Antibody variants against a STAS domain

A glutamate beside a patch of hydrophobic side chains marks a mostly helical site on the target, a STAS domain-containing protein from Streptosporangiales. All structures and binding outcomes here are computed predictions, with nothing measured in the laboratory.

Target sequence: MLVAERKDVPDFQRTWAVIALGGSLDEATVDQVEREIQQLGGAGARLIVDVSELHFLDDFGVDMLVLLAHHMHRQGGLMALTDRRGHMRQILGEAGLEGLLPLFGTVAEAMRGLEG

Starting antibody Fv: VH: EVQLVESGGGLVQPGGSLRLSCAASGFRVRMGEMNWVRQAPGKGLEWVGEIEPVFNGFTTHYAESVKGRFTISRDDSKNSLYLQMNSLKTEDTAVYYCARWLEVPFYKYYEGQGFDPWGQGTTVTVSS VL: DIVMTQTPLSLSVTPGQPASISCKSSQSLLDSDGYNLLNWVLQKPGQSPQRLIYEASNRASGVPDRFSGSGSGTDFTLKISRVEAEDVGVYYCMQTLSLTTFGQGTKLEIK

This is the structural model for those sequences.
């Protein structure tokens, strides 16, 4: 299930897209999740993916997140993950992603961490 | 395991058409930078064309030698890549490989940049 | 199109001796981030190609440390410090800065 929200951050005149993922990101769901991201007008220049309610992630889901991160990098944008529960850190570490995809506890922390 | 398996090669006359297939497992074709590369008998590798992943709009590019005659497409429900070859010439005789391109920053996750995997190849023979 | 030129096109090496293959591009392969978009690929007899070196100097997973790549811009070199029988095949350099183009290939044989 995908919930997307675009927020304007008045400081620094920056606009962030916040996309929440819940349930599973896997072979069965990854194409639909990707299409929903495209329907919301894409990722923009600054993207936060909230994985707090994401409970399962397989290699297909990892590939989508990596591809999206690569896309953001190529257009000069920024991307981070947020996880209020802290439950995805081990999974992301086992997948080798913590160096590619910065992980924060909250959206506010991610915005501050990336605005530097 | 990530794999690519080509099929659809065969014997065809000049001016004919043939469609090659590349079945992928372990990743989604629509999320990969997918390529066709060919090798004529006794010759080197020649890039044929590519289709970019979904976030890059599925844009296709072709080598000049095949532009206008070959078309790359995909079928997401079958997780497959296709090469439609029209107006075939004897110089199109080759083994055709499909391959996924891994790019920076993927190299930290996939242990490097490059074509990986490659399929086993499928042979196309264009002769009278 | 970026033209890739390999020398030599054929190389016959005594086992245990070093080998060196040169690759030159018609224009710089340095991207805007400072990476050289030059790869080396090996095709062993009867096999599909396999990646060997990426970004001019990094070994792909499973590639023995006797293989090393070097160079920048337009001039690149693949070296094998001690050639073994399993190293026979055709070596290609290739660029990915603008589409993809391969060099002509260098056939390595044991004499």
């Amino acid at each position: 299930m995908l919930v997307a929200e675009r927020k304007d951050v008045p400081d620094f005149q920056r606009t962030w897209a916040v996309i929440a993922l819940g349930g599973s990101l896997d072979e069965a769901t990854v194409d639909q999740v990707e299409r929903e991201i495209q329907q919301l007008g894409g990722a923009g220049a600054r993207l936060i993916v909230d994985v707090s309610e994401l409970h399962f992630l397989d290699d297909f889901g990892v590939d989508m997140l990596v591809l999206l991160a690569h896309h953001m990098h190529r257009q000069g944008g920024l991307m981070a993950l947020t996880d209020r529960r802290g439950h995805m850190r081990q999974i992301l570490g086992e997948a080798g992603l913590e160096g590619l995809l910065p992980l924060f506890g909250t959206v506010a922390e991610a915005m501050r961490g990336l605005e530097g | 395991e990530v794999q690519l398996v080509e099929s659809g090669g065969g014997l065809v006359q000049p001016g004919g058409s043939l469609r090659l297939s590349c079945a992928a497992s372990g990743f989604r074709v629509r999320m990969g930078e997918m390529n066709w590369v060919r090798q004529a008998p006794g010759k080197g590798l020649e890039w044929v064309g590519e289709i970019e992943p979904v976030f890059n709009g599925f844009t296709t590019h072709y080598a000049e030698s095949v532009k206008g005659r070959f078309t790359i497409s995909r079928d997401d429900s079958k997780n497959s890549l296709y090469l439609q070859m029209n107006s075939l010439k004897t110089e199109d005789t080759a083994v055709y490989y499909c391959a996924r391109w891994l790019e920076v920053p993927f190299y930290k996750y996939y242990e490097g940049q490059g074509f990986d995997p490659w399929g086993q190849g499928t042979t196309v023979t264009v002769s009278s | 199109d970026i033209v890739m030129t390999q020398t030599p096109l054929s190389l016959s090496v005594t086992p245990g001796q070093p080998a060196s293959i040169s690759c030159k591009s018609s224009q710089s392969l340095l991207d805007s981030d400072g990476y050289n978009l030059l790869n080396w690929v090996l095709q062993k007899p009867g096999q599909s190609p396999q990646r060997l070196i990426y970004e001019a100097s990094n070994r792909a997973s499973g590639v023995p440390d006797r293989f090393s790549g070097s160079g920048s811009g337009t001039d690149f070199t693949l070296k094998i410090s001690r050639v073994e029988a399993e190293d026979v095949g055709v070596y290609y350099c290739m660029q990915t800065l603008s589409l993809t183009t391969f060099g002509q290939g260098t056939k390595l044989e044991i004499k």

Numbering is sequential along each chain. Antibody residues are marked VH or VL, and all others, such as that glutamate, Glu34, belong to the target.

What does VH Gln113→Tyr do in CDR-H3, where the glutamine has no lasting contact with the target? The substitution is disfavored by the calculation. The design cannot be placed reliably on the target, and the contacts do not explain why.

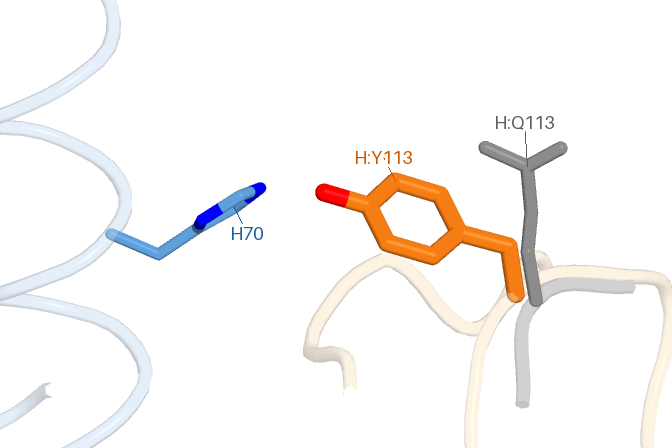
VH Gln113→Tyr is shown with target His70, with the old side chain gray, the new one orange and the target blue. Throughout, dashed lines are the polar contacts of just the one model drawn; the text goes by what most predictions agree on, which may be fewer bonds.

How does VH Pro105→Leu fare, replacing a CDR-H3 proline that rests against Leu100? It is predicted to diminish binding sharply, and no dependable pose emerges. Leucine is also hydrophobic, so the loss may lie in the backbone restraint that the proline ring provides.

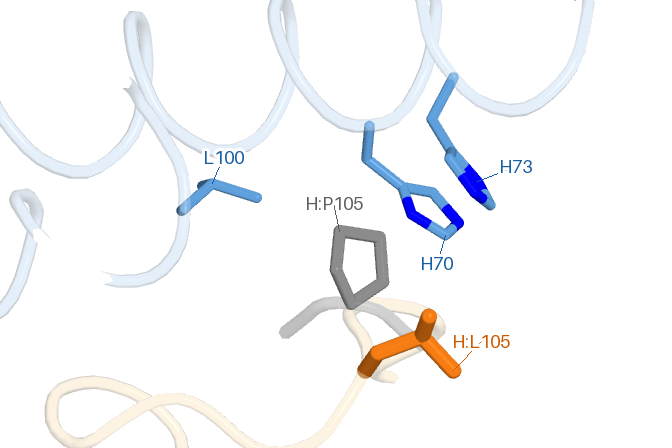
VH Pro105→Leu is shown with target His70, His73 and Leu100.

Does the smaller side chain of VH Pro105→Thr suit the same spot beside Leu100? This design underperforms badly in silico, again with an uncertain pose. Since neither a hydrophobic nor a small polar replacement serves, the proline probably helps shape the loop.

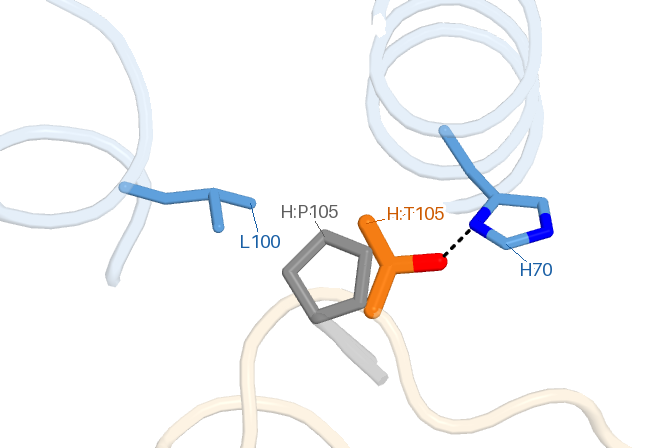
VH Pro105→Thr is shown with target His70 and Leu100.

What follows from pairing VH Phe55→Tyr with VL Asp33→Thr? The CDR-H2 phenylalanine lies against Glu34, Ile37, Leu67, Leu68 and His71, while the CDR-L1 aspartate only grazes His73. The pair is expected to reduce affinity greatly and yields no trustworthy complex. A hydroxyl may be costly to bury among those largely hydrophobic neighbors, but the two substitutions cannot be judged separately.

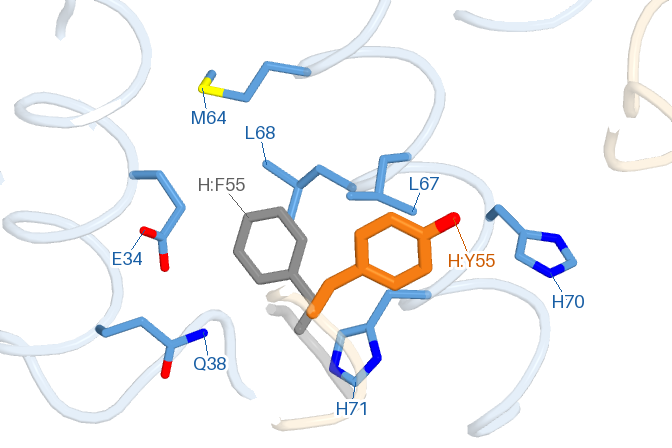
VH Phe55→Tyr, laid onto the earlier design's pose, is shown with target Glu34, Gln38, Met64, Leu67, Leu68, His70 and His71.

What about VH Arg28→Gln with VH Tyr109→Leu? The CDR-H1 arginine forms a salt bridge with Asp31, hydrogen-bonds to the Glu27 backbone and leans on Phe60, while the CDR-H3 tyrosine touches Val62. The calculation strongly disfavors the combination and leaves its placement unresolved. Losing the charge pair is a plausible cause, though losing the aromatic ring may also matter.

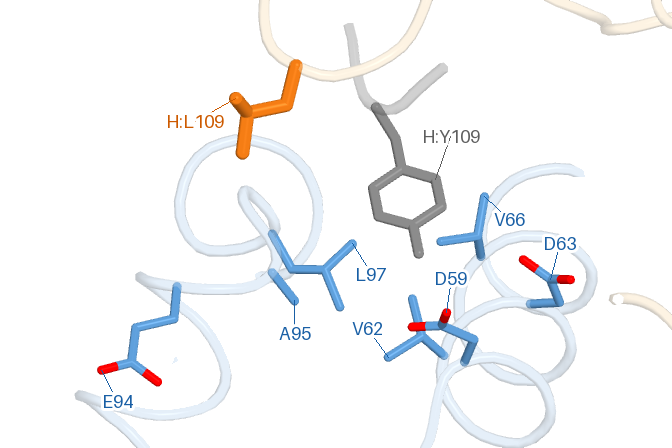
VH Tyr109→Leu, laid onto the earlier design's pose, is shown with target Asp59, Val62, Asp63, Val66, Glu94, Ala95 and Leu97.

How does CDR-H3 respond to VH Phe106→Tyr with VH Tyr110→Asn? The old phenylalanine sits against His70, and the old tyrosine hydrogen-bonds to Asp63. Together the substitutions are predicted to boost binding, and both carry forward in the best design so far. VH Tyr106 touches His73 and Leu100 as well as His70, while VH Asn110 has no steady contact. Elsewhere, framework VH Asp76 gains a salt bridge with Arg35, and VH Arg28 trades its Glu27 hydrogen bond for contact with Val30. The tyrosine's broader packing may contribute, but neither substitution is tested alone.

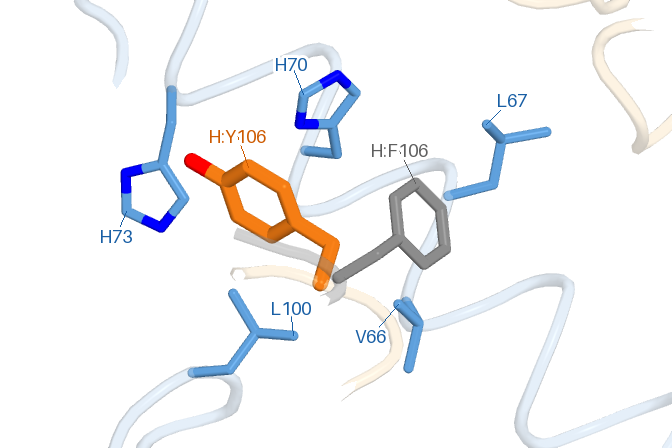
VH Phe106→Tyr is shown with target Val66, Leu67, His70, His73 and Leu100.

What is the effect of VH Tyr109→Val, where the tyrosine now just brushes Asp59? It is expected to hurt considerably compared with the best design so far. The valine makes no lasting contact, and the CDR-H1 arginines rearrange theirs. These shifts do not explain so large a drop, and the ring may instead support the conformation of CDR-H3.

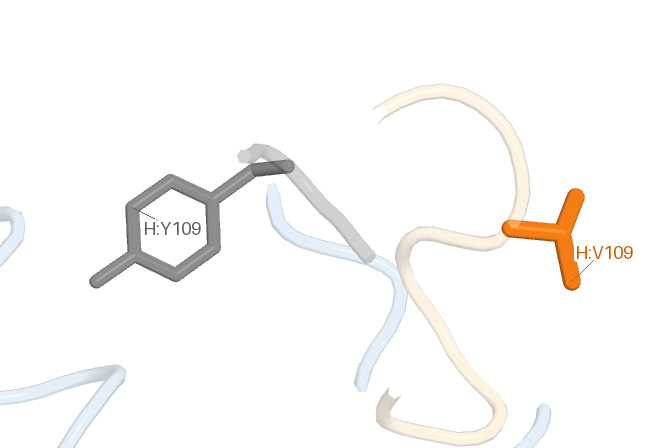
VH Tyr109→Val is shown with the old binder laid onto the new pose and no target residue near enough to draw.

What happens when VH Arg30→Glu reverses a charge in CDR-H1? The arginine forms a salt bridge with Glu34 and touches Asp31, but also lies against the positively charged Arg35. Predicted binding diminishes steeply, with no reliable pose. Repulsion from the two target acids probably outweighs any attraction to Arg35.

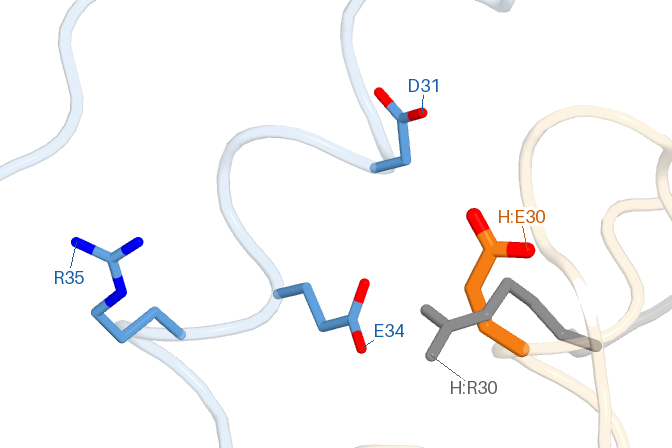
VH Arg30→Glu is shown with target Asp31, Glu34 and Arg35.

How does VH Arg28→Met compare, given that the arginine rests on Val30 and Phe60 and pairs with Asp31? It underperforms by a wide margin in silico, and its position on the target is uncertain. Methionine offers a long side chain for packing but no charge, which suggests that the salt bridge matters. This also fits the earlier design with glutamine here.

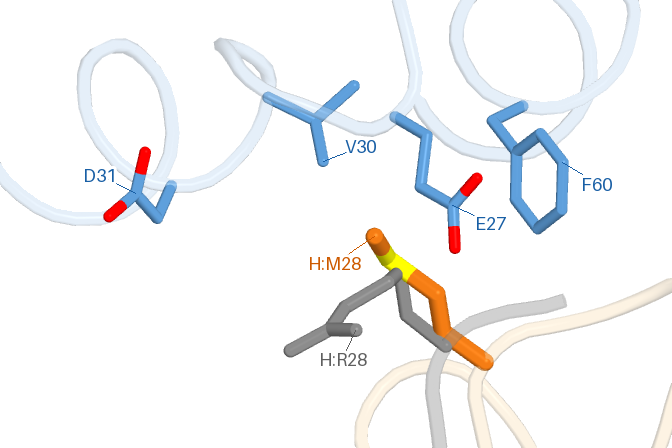
VH Arg28→Met is shown with target Glu27, Val30, Asp31 and Phe60.

What does VH Arg30→Asp do, putting a short acid where arginine meets Asp31, Glu34 and Arg35? It is heavily disfavored by the calculation, which settles on no convincing complex. Both acids fare poorly here, so charge seems a likelier cause than length.

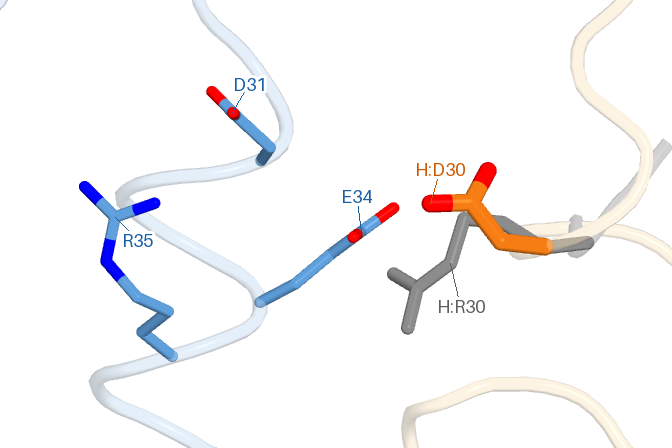
VH Arg30→Asp is shown with target Asp31, Glu34 and Arg35.

What comes of VH Phe55→Met with VH Tyr107→Asn? The phenylalanine contacts Glu34, Leu67, Leu68 and His71, and the CDR-H3 tyrosine skims Asp63. The pair is expected to reduce affinity. VH Met55 keeps the leucine and histidine contacts, including a backbone hydrogen bond to His71, but loses Glu34. VH Asn107 has no steady partner, and the bridge from VH Asp76 to Arg35 disappears. A flexible chain may fill the space less well than a ring, although either substitution could be responsible.

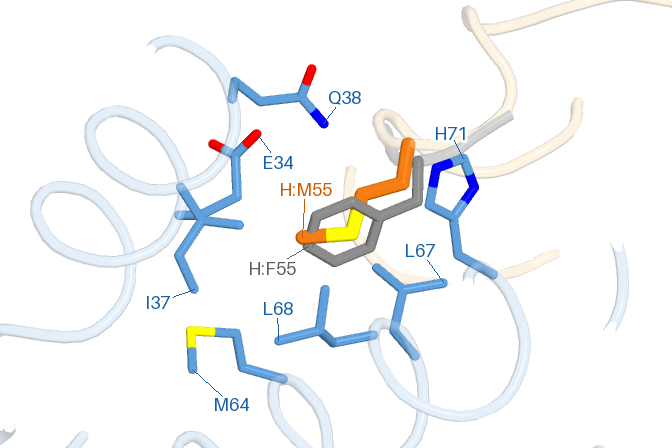
VH Phe55→Met is shown with target Glu34, Ile37, Gln38, Met64, Leu67, Leu68 and His71.

How does VH Met31→Phe fit in CDR-H1, where methionine lies on Val30, Glu34 and Met64? It is expected to enhance affinity and joins the best design so far. The ring meets the same residues, while VH Arg28 gains a salt bridge with Glu27 and a hydrogen bond to its backbone. A broad, rigid side chain probably covers this patch more fully.

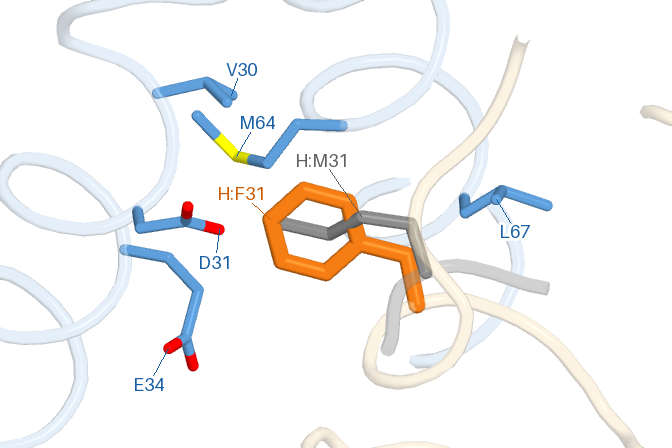
VH Met31→Phe is shown with target Val30, Asp31, Glu34, Met64 and Leu67.

What changes with VH Pro53→His, at a CDR-H2 proline that currently has no consistent target contact? The design outperforms the best so far in silico, and the substitution is kept. The histidine settles against Leu67, plausibly extending the packing on that helix. The CDR-H1 arginines also shift, so this contact may not be the whole explanation.

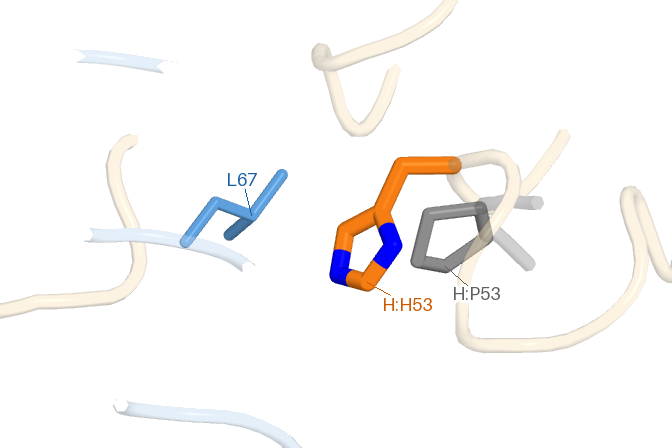
VH Pro53→His is shown with target Leu67.

How does VH Phe31→Ile perform, replacing a ring that now spans Val30, Asp31, Glu34, Met64 and Leu67? It is predicted to diminish binding, so phenylalanine stays. Isoleucine touches only Asp63 and Leu67, and a salt bridge gained between VH Glu103 and Arg74 does not compensate. The shorter, branched side chain seems unable to reach across both helices.

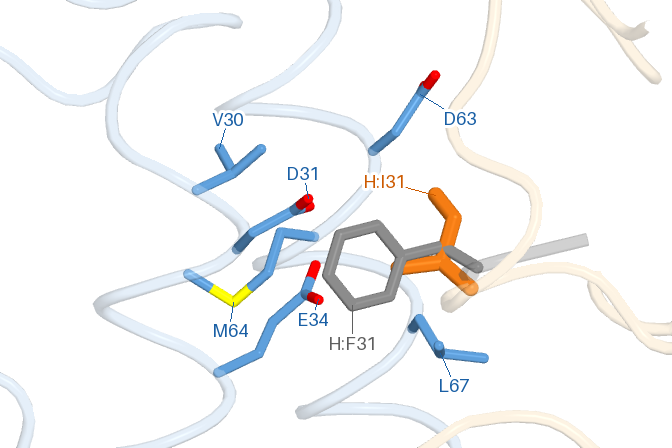
VH Phe31→Ile is shown with target Val30, Asp31, Glu34, Asp63, Met64 and Leu67.

The best design overall carries VH Met31→Phe, VH Pro53→His, VH Phe106→Tyr and VH Tyr110→Asn. It far outperforms the start in silico, and its interface is predicted with confidence.

Final sequence: VH: EVQLVESGGGLVQPGGSLRLSCAASGFRVRFGEMNWVRQAPGKGLEWVGEIEHVFNGFTTHYAESVKGRFTISRDDSKNSLYLQMNSLKTEDTAVYYCARWLEVPYYKYNEGQGFDPWGQGTTVTVSS VL: DIVMTQTPLSLSVTPGQPASISCKSSQSLLDSDGYNLLNWVLQKPGQSPQRLIYEASNRASGVPDRFSGSGSGTDFTLKISRVEAEDVGVYYCMQTLSLTTFGQGTKLEIK

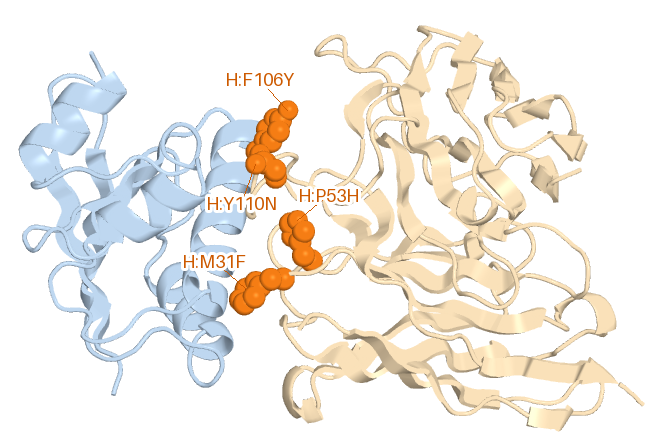
The final complex is shown with the target pale blue, the antibody pale orange and the side chains that differ from the start as orange spheres.

For this target, the predictions favor positive charges beside aromatic packing. Arginines at VH 28 and VH 30 pair with Asp31 and Glu34. Phenylalanines at VH 31 and VH 55 together cover Val30, Glu34, Met64, Leu67, Leu68 and His71, with VH His53 joining them on Leu67. In CDR-H3, VH Val104 rests on His70, and VH Tyr107 hydrogen-bonds to Asp63 and touches Val66. VH Tyr106 and VH Asn110 are favored as a pair.

The predictions argue against acids at VH 30, neutral side chains at VH 28 and isoleucine at VH 31. Less certainly, since only paired substitutions test it, they disfavor tyrosine or methionine at VH 55. They also favor keeping VH Pro105 and VH Tyr109, which may hold the loop in shape even without steady contacts in the final complex.